Fitting an antibody to a BON domain

This site asks a binder to cover greasy side chains while accommodating the charged and polar groups around them. The target, a bacterial BON domain-containing protein, presents exposed phenylalanine and methionine amid arginine, lysine and asparagine, mostly on helices and loops. The binder is an antibody Fv. Every structure here is a prediction, and every statement about binding is inferred from those models without measurement.

Target sequence: MDQKENQTDLKITQQIRQSVMADGSLSFTAKNVKIITAGGKVTLRGPVKTDAERSAIEAAARKVAGVSQVDNQIEVKK

Starting design: VH: EVQLVESGGGLVQPGGSLRLSCAASGFTISNYEMHWVRQAPGKGLEWVASIIVRDGGTSYADSVKGRFTISADTSKNTAYLQMNSLRAEDTAVYYCARLIVDLWNDTPETYWGQGTLVTVSS VL: DIQMTQSPSSLSASVGDRVTITCRASQSILDDLAWYQQKPGKAPKLLIYSADKLQSGVPSRFSGSRSGTDFTLTISSLQPEDFATYYCQQGLYLPFTFGQGTKVEIK

Predicted structure:
Amino acid sequence: MDQKENQTDLKITQQIRQSVMADGSLSFTAKNVKIITAGGKVTLRGPVKTDAERSAIEAAARKVAGVSQVDNQIEVKK
Amino acid sequence: EVQLVESGGGLVQPGGSLRLSCAASGFTISNYEMHWVRQAPGKGLEWVASIIVRDGGTSYADSVKGRFTISADTSKNTAYLQMNSLRAEDTAVYYCARLIVDLWNDTPETYWGQGTLVTVSS
Amino acid sequence: DIQMTQSPSSLSASVGDRVTITCRASQSILDDLAWYQQKPGKAPKLLIYSADKLQSGVPSRFSGSRSGTDFTLTISSLQPEDFATYYCQQGLYLPFTFGQGTKVEIK
């Protein structure tokens, strides 16, 4: 599933990305997760190093205005 | 065949600006992250900047924050490094790279361009 | 930032020698350590990823290992084409950081 060009949804994705990039506790692997927003529903996909990283990314997504739902498909590998 | 081709290097005075380009072929940059890494003459490698091309997330080395901007134009399959307020210590060969070391793919692939020389001198 | 301390800075060796290069990370980087080879005028070439995994197309005389934050690149029997500079790189956290390099020269 790829990010659609809806401007409100794209802005949500970008705000989540900005928050994730700014978090110094996250590995680069975690910073590189896929973030897709459609109609205020955010889907998170990709590998991370720890359960803590998975949870931190979900929390970052939920803080962004306009997010109604988070579908966290992130997998912990290693 | 994957290729990365840098261009835009040259001689510039301190305080000047240059824009480097990294033209990619053999893959679509919108699916990847792209990096700039530099090497001063006779010295080692230094990471400069990264972009998560999918949605524009960026990060910079402290030595270049506020002066350099990494960007991408997916329609041209090209990444850029805008370098402003250049200093003598920015003199280096600049490489663009795809540095996939630990992704959800189990077989990492790295690609480097040939490099473009930036010389900052009076 | 994670410092990568690479040693030695240079070494002289003969064809057929066993060569060992080390990197120490200033904090845990898990297995996120790559080894690169660089020849003059060329971009770096990936040899080893994830500390001990050999990149496709790289000869089996190259190997990597990890003990805690200490990482080792070994060339079991040095060949003429192996005279180059070698770098380690941690890829766990930004900023990505490299060792200072090890130049391997003909004795």

Numbering runs sequentially along each chain. Binder residues are marked VH or VL, and each trial is compared with the parent, the best design so far.

Trial 1 makes VL Asp31Glu in CDR-L1, and the variant scores level with the parent. Neither side chain holds a steady contact with the target, so the longer acid apparently finds nothing useful. The parent stays.

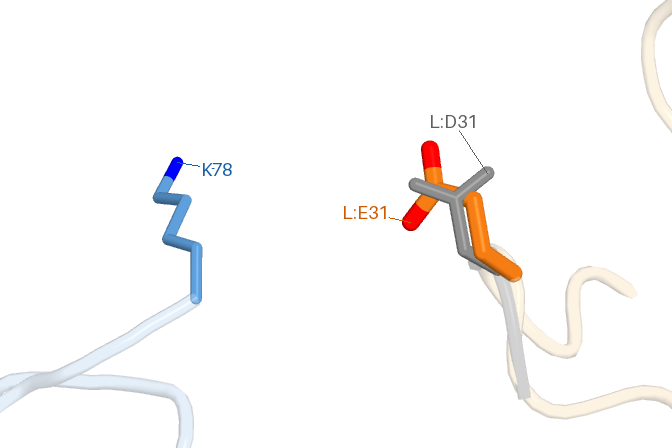
VL Asp31Glu near target Lys78, with the old side chain gray, the new one orange and target residues blue, as in all close-ups. Here and below, any dashes link polar atoms that lie close in one sampled model; only those that persist from model to model count as bonds in the text.

Trial 2, VL Leu94Gln in CDR-L3, scores far below the parent and is dropped. The leucine packs against target Phe28, while the glutamine variant has no reliable pose. A polar amide is probably a poor substitute for hydrocarbon beside that ring.

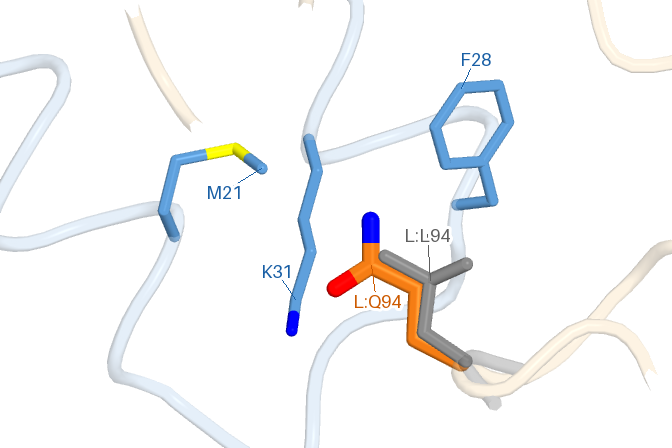
VL Leu94Gln laid onto the parent's pose, with target Met21, Phe28 and Lys31.

In trial 3, VH Asp55Ser in CDR-H2 is predicted to impair binding severely. The aspartate rests against target Thr13 and Arg17 and forms a salt bridge with the arginine. Serine is shorter and neutral, and the model cannot place the variant with confidence. Aspartate stays.

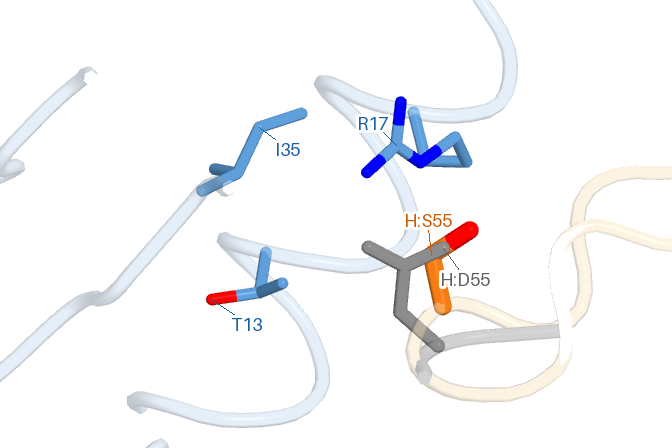
VH Asp55Ser laid onto the parent's pose, with target Thr13, Arg17 and Ile35.

VH Glu33Gln in CDR-H1, trial 4, greatly underperforms in silico and is discarded. The glutamate lies against target Phe28 and hydrogen-bonds to target Asn32. Glutamine has nearly the same shape yet yields no dependable pose, suggesting that the carboxylate, a stronger hydrogen-bond acceptor, matters.

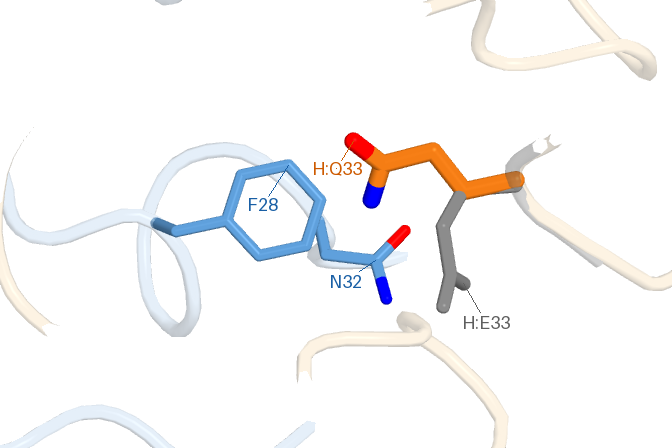
VH Glu33Gln laid onto the parent's pose, with target Phe28 and Asn32.

Trial 5 tests VH Asp55Asn, which falls far below the parent and is set aside. Asparagine still touches target Arg17 but loses the salt bridge and the packing on target Thr13. VH Ile52 trades target Arg17 for Lys31, and VH Glu33 loses its hydrogen bond to target Asn32. Matching aspartate's size without its charge seems insufficient.

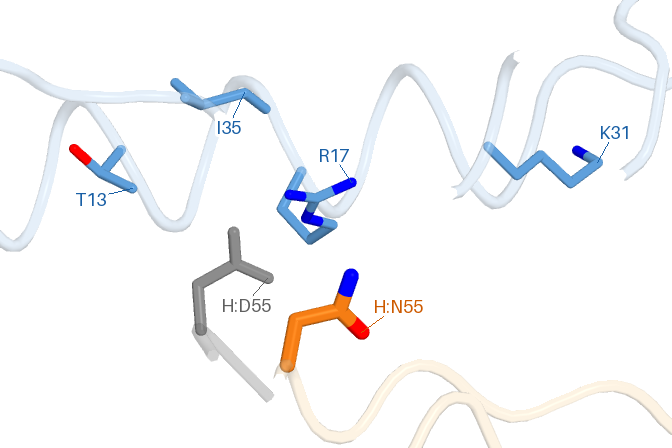
VH Asp55Asn with target Thr13, Arg17, Lys31 and Ile35.

With VH Gly57Glu in CDR-H2, trial 6 is predicted to weaken binding sharply, so glycine remains. It only grazes target Arg17 and Met21, and the glutamate variant has no settled pose. A side chain may crowd that helix, or the binder's loop may need glycine's backbone freedom.

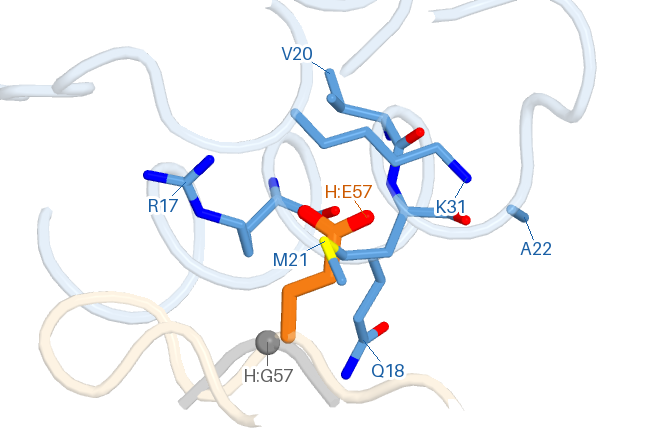
VH Gly57Glu laid onto the parent's pose, with target residues including Arg17 and Met21.

Trial 7, VH Arg54Pro in CDR-H2, underperforms by a wide margin in silico and is rejected. Despite sitting near the like charge of target Arg17, the arginine hydrogen-bonds to target Asn32 and to the backbone of target Asn32 and Val33. Proline has no hydrogen-bond donor and may also distort the loop. No trustworthy pose emerges.

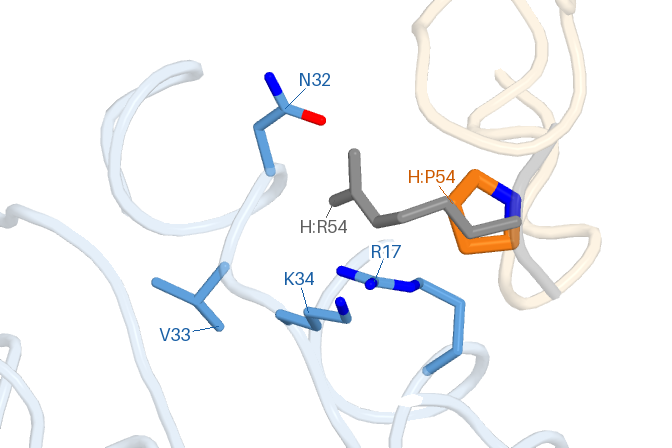
VH Arg54Pro laid onto the parent's pose, with target Arg17, Asn32, Val33 and Lys34.

In trial 8, VH Asp55Trp scores far below the parent, which stands. The indole packs on target Arg17 and Met21, but the salt bridge is gone and VH Ile52 loses contact with those same residues. The bulky ring appears to displace existing packing without replacing the charge.

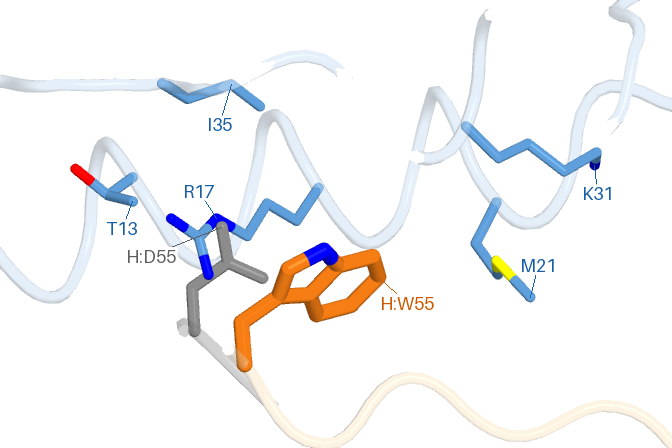
VH Asp55Trp with target Thr13, Arg17, Met21, Lys31 and Ile35.

VL Asp32Asn in CDR-L1, trial 9, is predicted to impair binding heavily and is not kept. The aspartate forms a salt bridge with Lys49 in a target loop. The neutral amide cannot, which may explain why the variant's placement is uncertain.

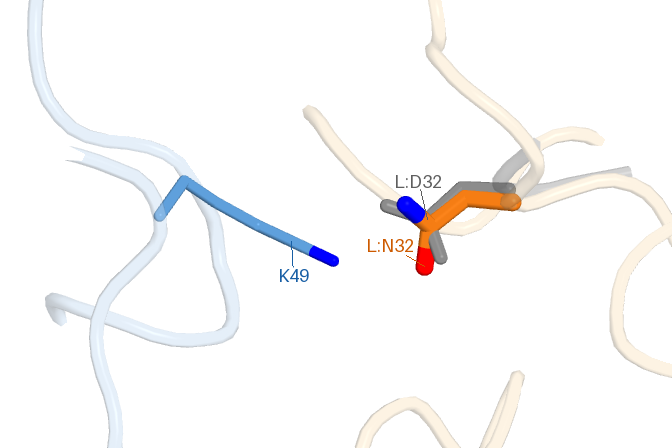
VL Asp32Asn laid onto the parent's pose, with target Lys49.

Trial 10 introduces VH Asp102Arg in CDR-H3 and lands far below the parent. This aspartate also pairs with target Lys49. Arginine presumably turns attraction into repulsion, though there is no reliable pose to confirm it. The acid is retained.

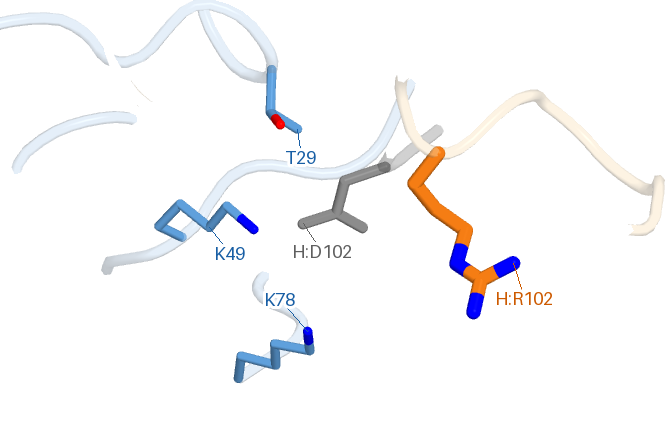
VH Asp102Arg laid onto the parent's pose, with target Thr29, Lys49 and Lys78.

For trial 11, VH Glu33Trp underperforms badly in silico and is dropped. Tryptophan packs against target Met21, Phe28, Lys31 and Asn32, but the binder adopts a different pose and the hydrogen bond to the asparagine is absent. Like the glutamine result, this suggests a need for the carboxylate, which broader packing does not offset.

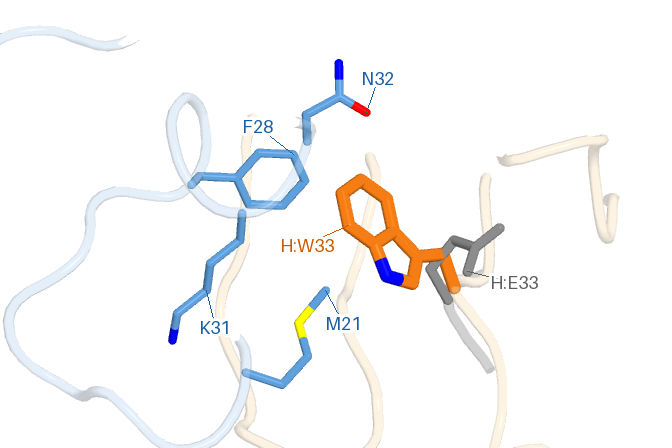
VH Glu33Trp with target Met21, Phe28, Lys31 and Asn32, the parent laid onto the new pose.

Trial 12, VH Asp55Val, scores far below the parent and is discarded. Valine touches target Arg17 without a salt bridge. VH Ile52 leaves that arginine and VH Arg54 loses a hydrogen bond to target Asn32, while VH Leu103 gains packing on target Pro47. Serine, asparagine, tryptophan and valine all lack aspartate's charge, the likeliest common cause of their decline.

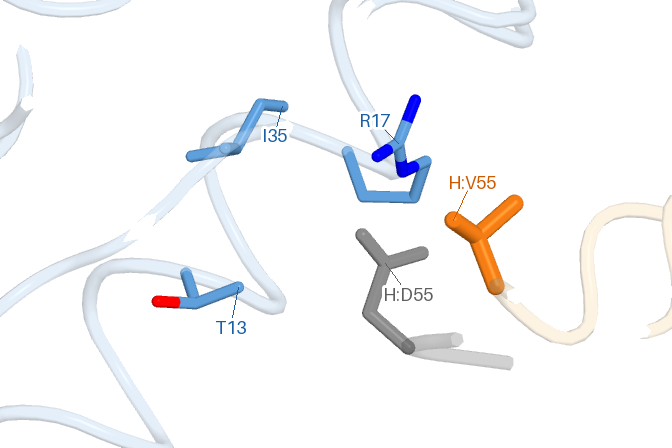
VH Asp55Val with target Thr13, Arg17 and Ile35.

In trial 13, VH Arg54Glu is predicted to impair binding, though less drastically than proline. Glutamate removes the like-charge pairing with target Arg17 and gains a salt bridge to target Lys34, but gives up the hydrogen bonds to target Asn32 and Val33. Both replacements lack side-chain donors, so those bonds seem to outweigh the awkward charge. Arginine stays.

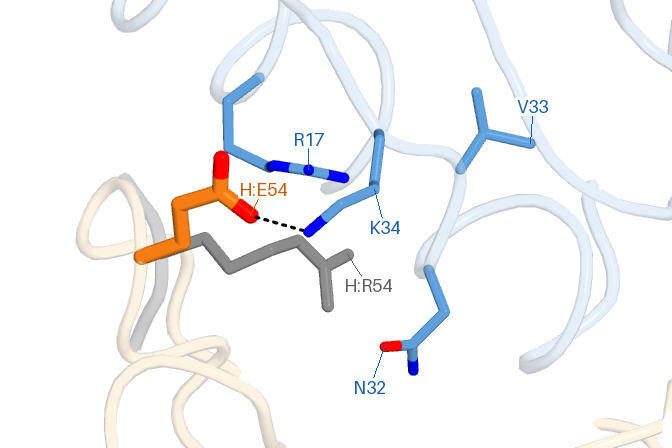
VH Arg54Glu with target Arg17, Asn32, Val33 and Lys34.

VL Tyr93Lys in CDR-L3, trial 14, outperforms the parent in silico and takes its place. Tyrosine packs on target Leu26 and Ser27, whereas lysine merely brushes the target from Gly24 to Phe28. The ring is evidently dispensable, but the contacts do not explain the gain.

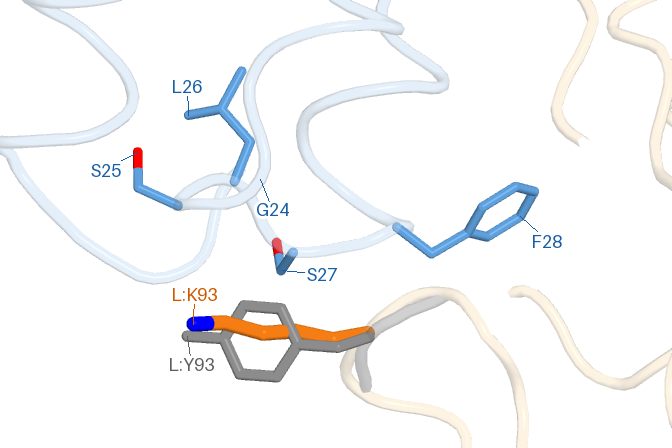
VL Tyr93Lys with target Gly24, Ser25, Leu26, Ser27 and Phe28.

Trial 15 adds VH Leu103Gly in CDR-H3, which is predicted to improve binding and is carried forward. In this parent the leucine packs on target Pro47, while glycine makes no lasting contact. VH Asp102 gains a hydrogen bond to target Thr29 and recovers the salt bridge to target Lys49, which the parent's model lacks. VH Ile100 reaches target Phe28, and VH Trp104 leaves target Gly46. Glycine's flexibility may let its neighbors settle better.

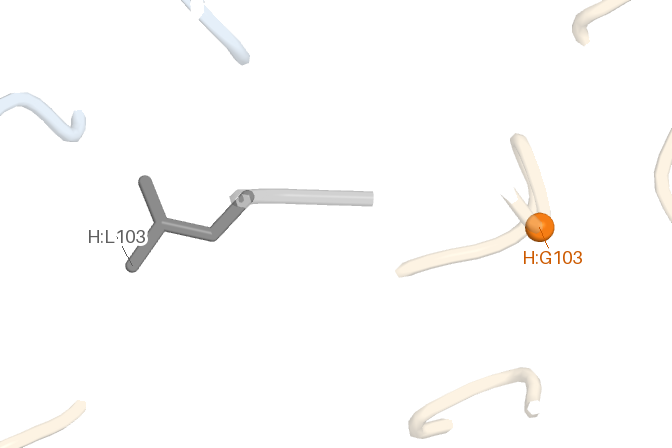
VH Leu103Gly, with the parent laid onto the new pose and no target residue near enough to draw.

In trial 16, VH Asn105Asp in CDR-H3 scores above the parent and is kept. Neither side chain steadily touches the target, but nearby contacts shift. VH Val101 now packs on target Phe28 and Asn32 as VH Ile100 leaves the phenylalanine. A backbone hydrogen bond replaces the earlier link between VH Asp102 and target Thr29, and VH Trp104 leaves target Lys77. The effect is probably indirect, through loop shape or attraction to a basic surface.

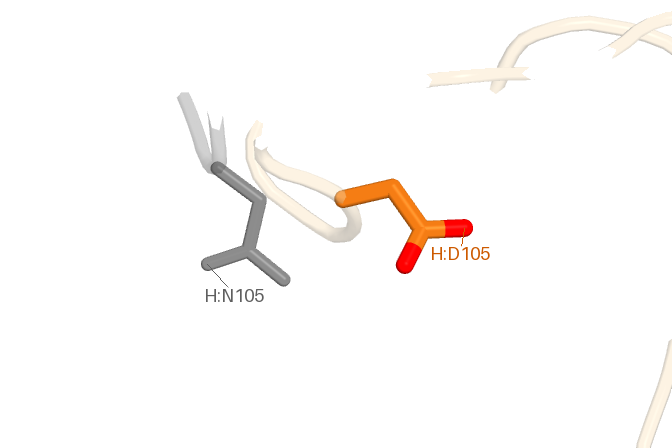
VH Asn105Asp, with no target residue near enough to draw.

The best design combines VL Tyr93Lys, VH Leu103Gly and VH Asn105Asp. It far outperforms the start in silico, with a confidently predicted interface.

Final design: VH: EVQLVESGGGLVQPGGSLRLSCAASGFTISNYEMHWVRQAPGKGLEWVASIIVRDGGTSYADSVKGRFTISADTSKNTAYLQMNSLRAEDTAVYYCARLIVDGWDDTPETYWGQGTLVTVSS VL: DIQMTQSPSSLSASVGDRVTITCRASQSILDDLAWYQQKPGKAPKLLIYSADKLQSGVPSRFSGSRSGTDFTLTISSLQPEDFATYYCQQGLKLPFTFGQGTKVEIK

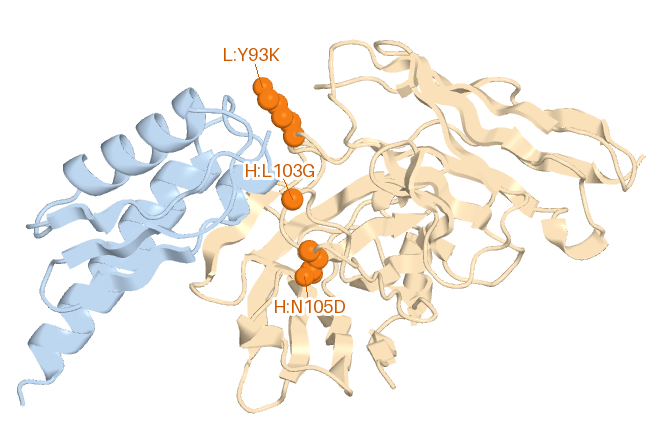
The whole final complex, with the target pale blue, the binder pale orange and side chains that differ from the start as orange spheres.

The predictions favor a snug, largely nonpolar enclosure for target Phe28, formed by VH Glu33, His35, Ile52 and Val101 with VL Leu94 and Phe96, while VL Leu92 hydrogen-bonds to it backbone to backbone. Around target Asn32 they favor a carboxylate at VH 33 and arginine's donors at VH 54. Target Arg17 calls for an acid at VH 55, and target Lys49 for acids at VH 102 and VL 32, although only the VH salt bridge persists in the final model. VH Trp104, itself unedited, finishes packed on target Thr29, Asn32, Val33, Gly46 and Pro47.

The models also favor glycine at VH 57 and 103, aspartate at VH 105 and lysine at VL 93, none of which makes a firm contact itself. They argue against neutralizing or reversing the interface charges, making VL 94 polar, or swapping the acids at VH 33 and 55 for bulky rings.